Q: The target is the phosphocarrier protein HPr from Eubacteriales: MQETFEFVVSNPMGLHANIADQLARTASLYQSDFTLNYDGRTVNLKSVMGVISLGVPQKARLSIVVSGDDAKAGIAALTKKIQELAL

The starting minibinder is: MRRRRRRRRRRRRRRRRRERRRRMREFLRRHARHLINFAESLVEEYREGGGDAAALAEVVTLLLEMIRLFREAGLDRAARRVLRILRAAIRRHQ

Predicted structure:
Amino acid sequence: MQETFEFVVSNPMGLHANIADQLARTASLYQSDFTLNYDGRTVNLKSVMGVISLGVPQKARLSIVVSGDDAKAGIAALTKKIQELAL
Amino acid sequence: MRRRRRRRRRRRRRRRRRERRRRMREFLRRHARHLINFAESLVEEYREGGGDAAALAEVVTLLLEMIRLFREAGLDRAARRVLRILRAAIRRHQ
């Protein structure tokens, strides 16, 4: 099962460490693989330092691919977290 | 002709890697204080969670990665501050 979700970062500081940590924690509750795509690069969303290494700025367009048996639940939880963080 | 294509692909990959390292260095420099505060919050959360050994291992792994990234970016002062935070966390675990 594969789900894809796209969004544009509105946070003035981009995907800084606290946001990266909360997204990674949310993704880690699920067995699915979470892949974050930015600027032709991919990282494991469950890796805080991996996400930080992308250097995602404000107004960046990102896509997230979730693959696994719990992918639907995973992407729903991630979407809700993104809304809560006002990304 | 195929040798030229391989060299062109290698040059593009090296240029992309240099550009990514440059972006990472600027990001780390701009946000060093936030990352250090984040390191402190990780240790505090570990302590509030009762000091579980598995939780400590996760914090240590992340802080060591952070130290490596700061050093690779030439931010030795920031790397030392994270190292101090890490050492304090290990001491309290004893």

A: Nothing here is measured in a lab; every structure and outcome is a computed prediction.

Q: Consider F27L in the binder. Does it raise, lower, or preserve predicted binding?

A: It lowers it. Binder F27, in the first helix, rests against target I52. With leucine, the complex has no reliable placement, perhaps because a smaller, branched side chain cannot stand in for the flat ring.

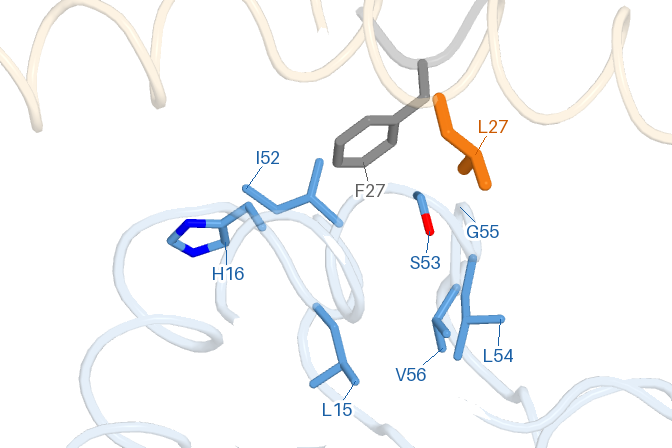
F27L laid onto the earlier pose near target I52 and G55, with the old side chain gray, the new one orange and target residues blue. In every panel, a dashed line is a polar contact in that particular model; the text counts only contacts that most of the models share.

Q: R20Y, E45W and M66F together would impair recognition of the target. True?

A: True, predicted recognition suffers. Binder R20 and E45 have no stable contacts, while M66, in the second helix, lies against target M49. The variant docks uncertainly, and none of the three new rings can be singled out.

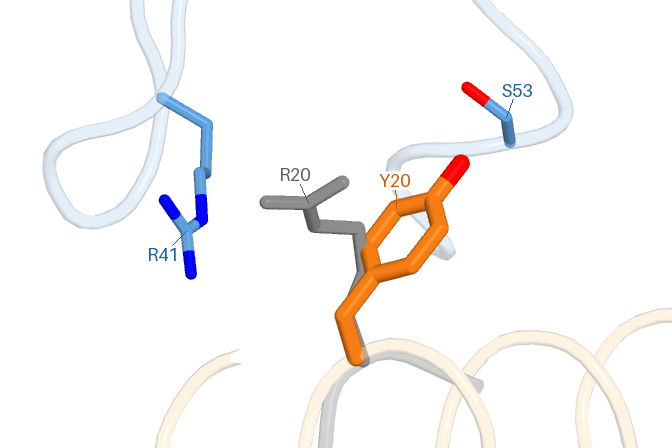
R20Y laid onto the earlier pose, near target R41 and S53.

Q: Is the variant with R20H, M24L and L35I an improvement or a regression?

A: A large predicted improvement, and it becomes the working design. Unlike the arginine, binder H20 hydrogen-bonds to target R41 and packs against it and L54. Histidine, mostly neutral, plausibly suits that positive neighbor better. L24 keeps the contact with target S53, and I35 only grazes target A17 and I52.

Elsewhere, binder H31 gains a hydrogen bond to the target's M13 backbone, while F27 leaves target I52 and L69 leaves target M49. The three replacements share the credit.

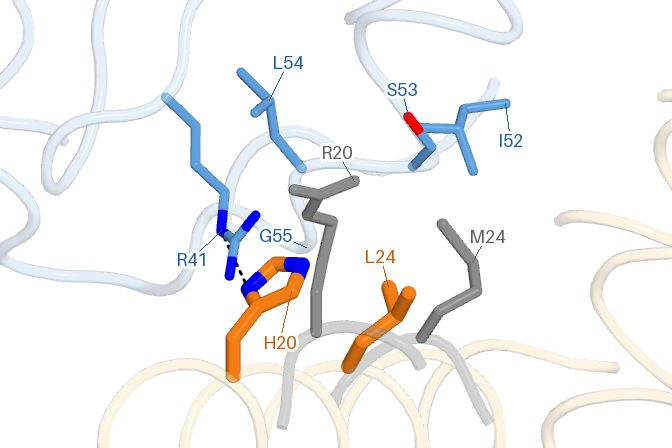
M24L and R20H with target R41, S53 and L54.

Q: Would R23T with F27Y compromise the binder's hold?

A: Yes, the predicted hold weakens greatly. Threonine gives up binder R23's salt bridge with target D39. Binder F27 now lies on target G55 and V56; tyrosine keeps G55 and hydrogen-bonds to the target's L15 backbone, but binder H31 loses its backbone bond. The missing salt bridge may matter, though this step cannot separate the replacements.

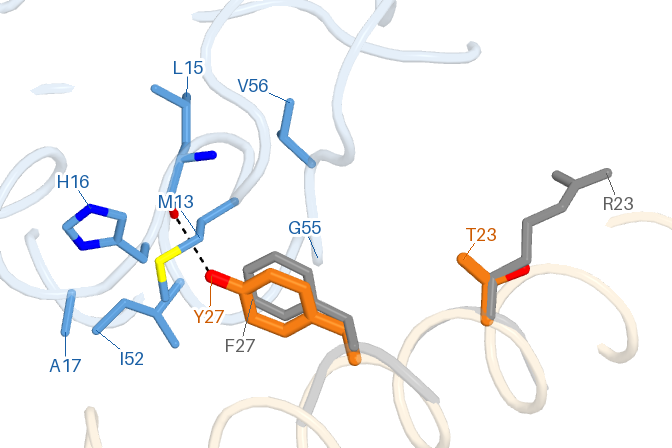
F27Y and R23T with target L15, G55 and V56.

Q: What happens to binding with R23F, L62A and L69V?

A: It is predicted to fall sharply, with no dependable docking. Phenylalanine cannot pair with target D39 as binder R23 does. The other replacements shrink binder L62, which brushes target V48 and M49, and L69, now against target S53. Any of these could contribute.

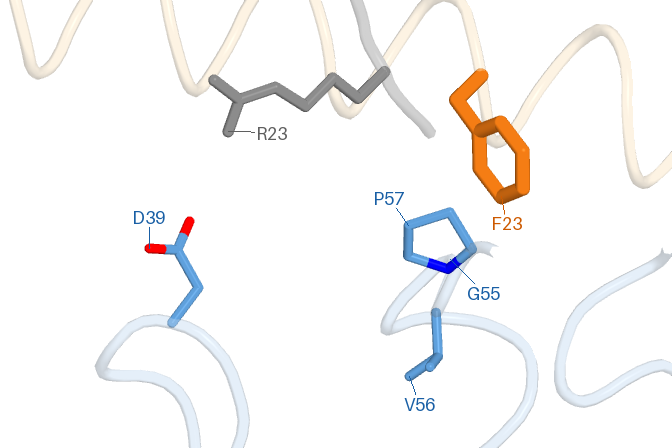
R23F near target D39, G55 and P57.

Q: Consider F27I with L62V. Do they raise, lower, or preserve binding?

A: They lower predicted binding greatly, leaving the placement uncertain. The binder loses its ring over target G55 and V56, and its side chain near target V48 and M49 gets shorter. Glycine exposes backbone that a flat ring may cover better than isoleucine, although L62V could also contribute.

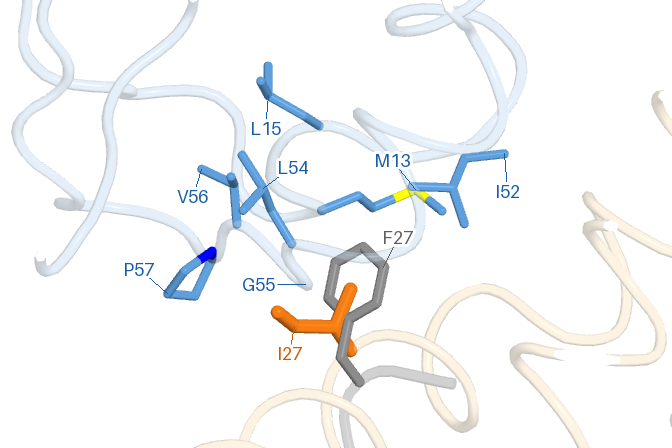
F27I laid onto the earlier pose, near target G55 and V56.

Q: R29I would impair recognition. True?

A: Not true; predicted recognition stays about level. Neither side chain at this first-helix position makes a lasting contact with the target, which probably explains the indifference. The working design keeps R29.

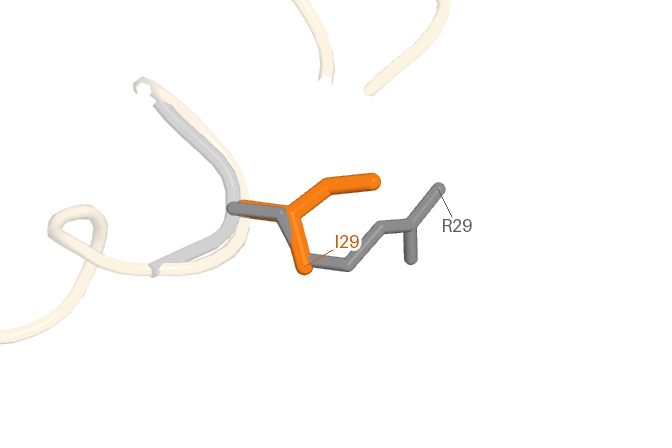
R29I, with no target residue close enough to draw.

Q: Do H20I, R23A and L62E make an improvement or a regression?

A: A large predicted regression, with no convincing complex. The binder loses the side chains that hydrogen-bond to target R41 and pair with target D39. It also gains a charge beside the nonpolar target V48 and M49. Each is a plausible cost.

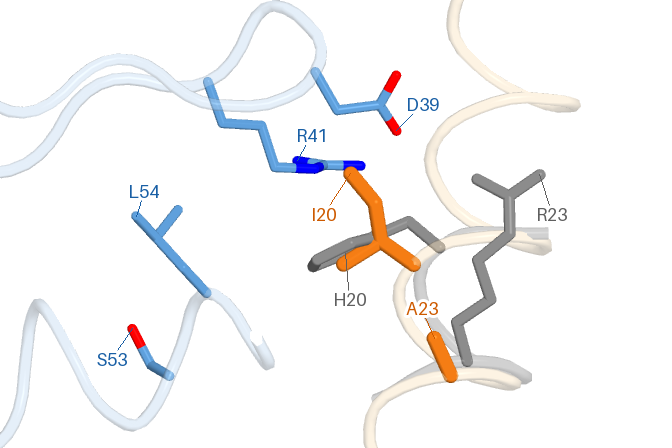
H20I and R23A laid onto the earlier pose, near target D39, R41 and L54.

Q: Would H31E with E65G compromise the hold?

A: Yes, severely, according to the prediction. Binder H31 packs against target M13 and bonds to its backbone, whereas glutamate only skims target M13 and H16. Glycine removes most of binder E65's contact with target M49 and may also loosen the second helix.

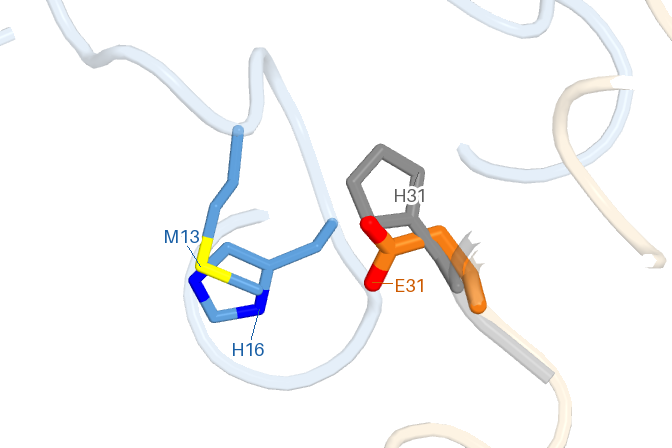
H31E with target M13 and H16.

Q: What happens to binding in the F27M variant?

A: Predicted binding drops steeply, and the binder finds no clear position. Methionine is hydrophobic but flexible. Since this replacement stands alone, it suggests that the surface at target G55 and V56 needs a ring's shape as well as nonpolar character.

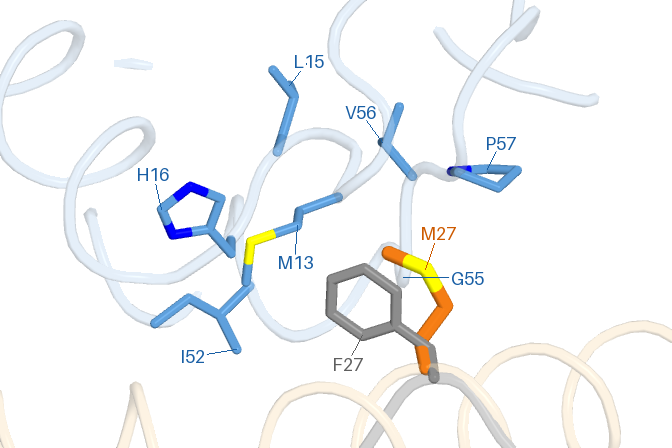
F27M laid onto the earlier pose, near target G55 and V56.

Q: Consider F27N with E45Q. Do they raise, lower, or preserve binding?

A: They lower it greatly in the prediction, and docking is unresolved. Small, polar asparagine replaces the ring on target G55 and V56. Glutamine removes the charge behind the salt bridge that binder E45 now makes with target R25. Either loss could be responsible.

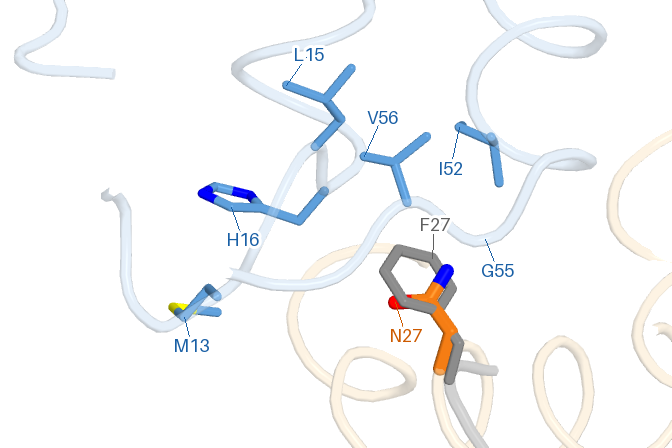
F27N laid onto the earlier pose, near target I52, G55 and V56.

Q: F38L with L62I would impair recognition. True?

A: Not true; predicted recognition improves, and both enter the working design. Binder L38 keeps phenylalanine's contacts with target A17 and D21 but lets go of V48. Binder I62 packs against target V48 and M49, which leucine only brushed. The smaller residue at 38 may let the second helix settle closer, but neither replacement is tried alone.

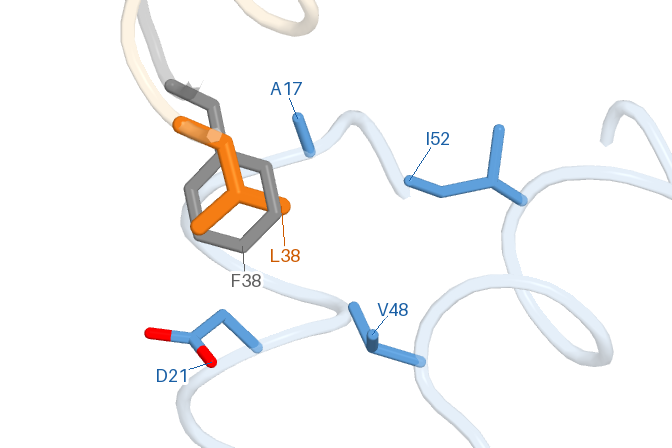
F38L with target A17, D21 and V48.

Q: Do H31N, I35F and L69Y make an improvement or a regression?

A: A large predicted regression, without a trustworthy placement. Asparagine replaces binder H31's ring at target M13. Bulkier rings replace binder I35, now packed against target I52, and L69, against target S53. Crowding is possible, but the cause is unresolved.

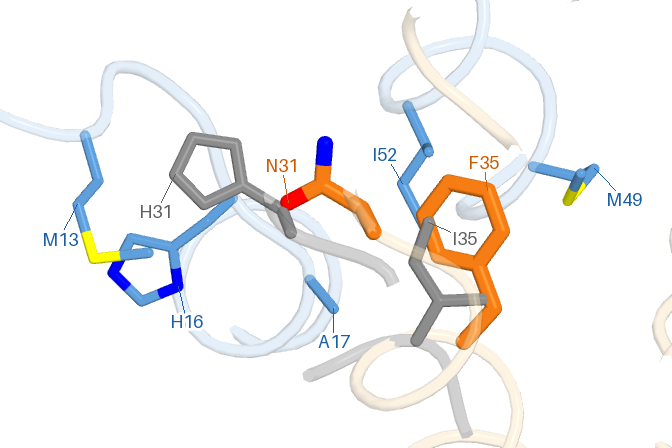
I35F and H31N near target M13, H16 and I52.

Q: Would H31W with L38D compromise the hold?

A: Yes, the modelled hold is far weaker, and the docking is uncertain. Tryptophan may be too large for binder H31's place at target M13. Aspartate trades binder L38's packing on target A17 and D21 for a negative charge that D21 could repel.

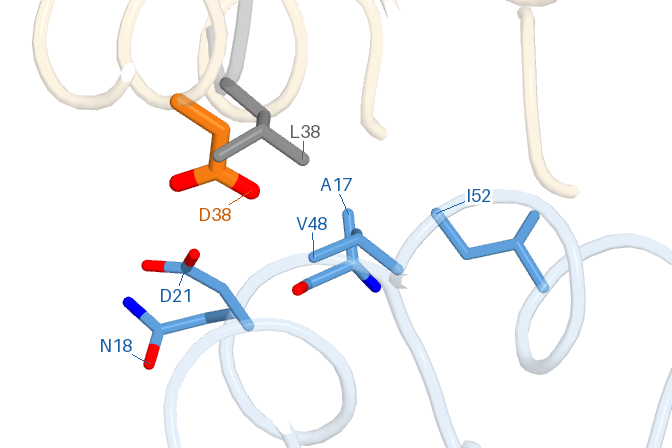
L38D near target A17, D21 and V48.

Q: What happens to binding with F27N alone?

A: It is expected to fall sharply. Binder F27 covers target G55 in the working design, and with asparagine no reliable complex emerges. In this background, the replacement is damaging without E45Q, again pointing to a need for the ring.

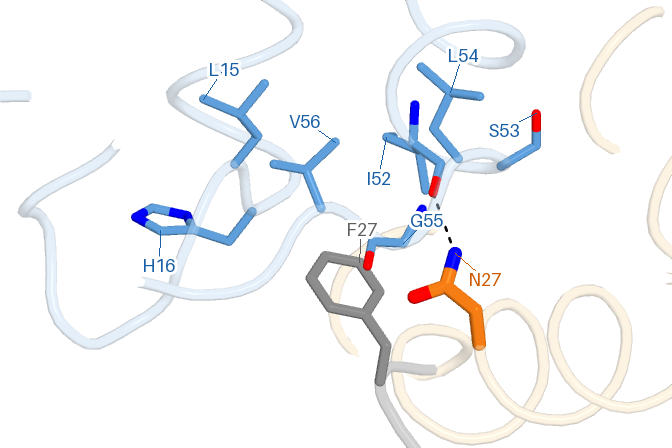
F27N near target I52, G55 and V56.

Q: Consider F27Y alone. Does it raise, lower, or preserve binding?

A: It raises predicted binding and joins the working design. Tyrosine keeps the ring, covers target G55 and V56, and hydrogen-bonds to the target's L15 backbone, presumably through its hydroxyl. Binder R23 gains packing against target Y38, G55 and P57, while binder H31 and H34 lose their contacts with target M13.

This suggests that R23T drove the earlier loss when paired with F27Y, although the background now also includes F38L and L62I.

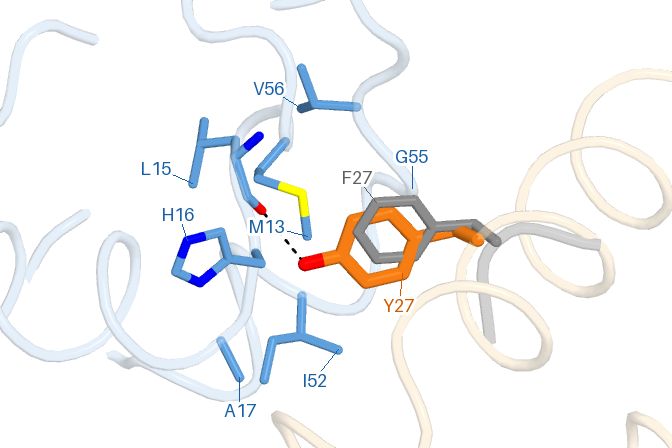
F27Y with target L15, G55 and V56.

Q: L24F with Y27V would impair recognition. True?

A: True, predicted recognition is far worse, and the binder shifts. F24 still touches target S53. V27 meets target I52 and G55 but loses V56 and the bond to L15. Binder H20 slips off target L54, and R23 off target Y38 and G55. Losing the ring fits the other results at 27, though L24F may contribute.

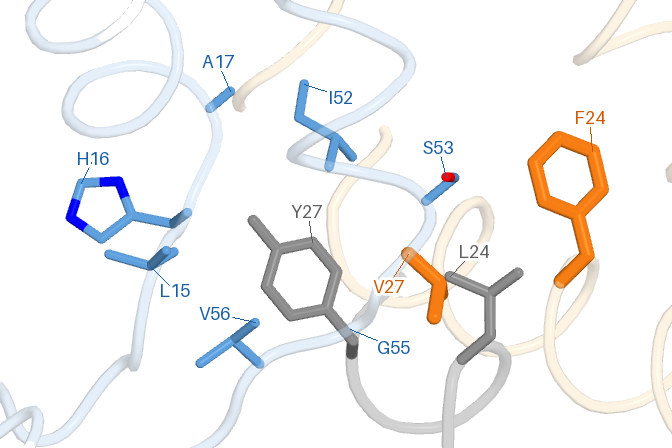
Y27V and L24F with target L15, I52, S53 and G55.

Q: Which design is best overall?

A: The one carrying R20H, M24L, F27Y, L35I, F38L and L62I, which has a confidently modelled interface and is predicted to bind far better than the start.

Its sequence is: MRRRRRRRRRRRRRRRRREHRRRLREYLRRHARHIINLAESLVEEYREGGGDAAALAEVVTILLEMIRLFREAGLDRAARRVLRILRAAIRRHQ

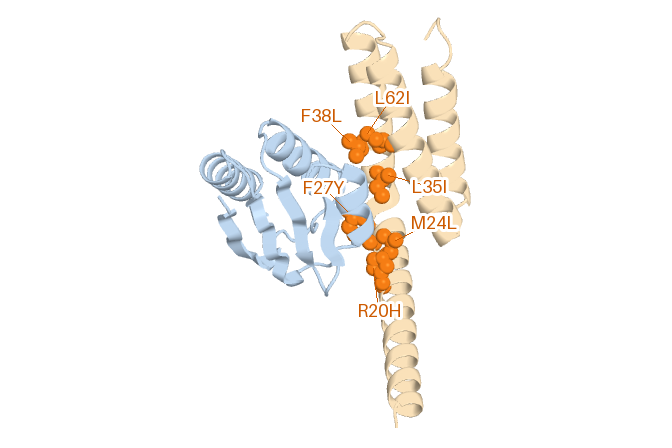
The whole final complex, with the target pale blue, the binder pale orange and side chains that differ from the start as orange spheres.

Q: What does this target want from a binder?

A: The clearest preference in the predictions is an aromatic ring at binder position 27, over target G55 and V56, ideally tyrosine reaching the target's L15 backbone.

Around it, they favor polar partners: binder H20 for target R41 and the S53 backbone, binder R23 for target D39 despite the like charge of R41 nearby, and binder E45 for target R25. Binder H31 and H34 rest against target H16.

They also favor medium-sized nonpolar side chains: binder L24 on target S53, I35 on target A17 and I52, and L38 on target A17 and D21. Binder I62 and M66, joined by E65, pack against target M49. Support for these positions comes from contacts and combined replacements, so it is less certain.

The predictions argue most firmly against nonaromatic residues at binder position 27. More tentatively, they disfavor removing the salt bridges, replacing H31, placing acids at 38 or 62, shrinking 62 or 65, and adding bulky rings at 24, 35, 66 or 69.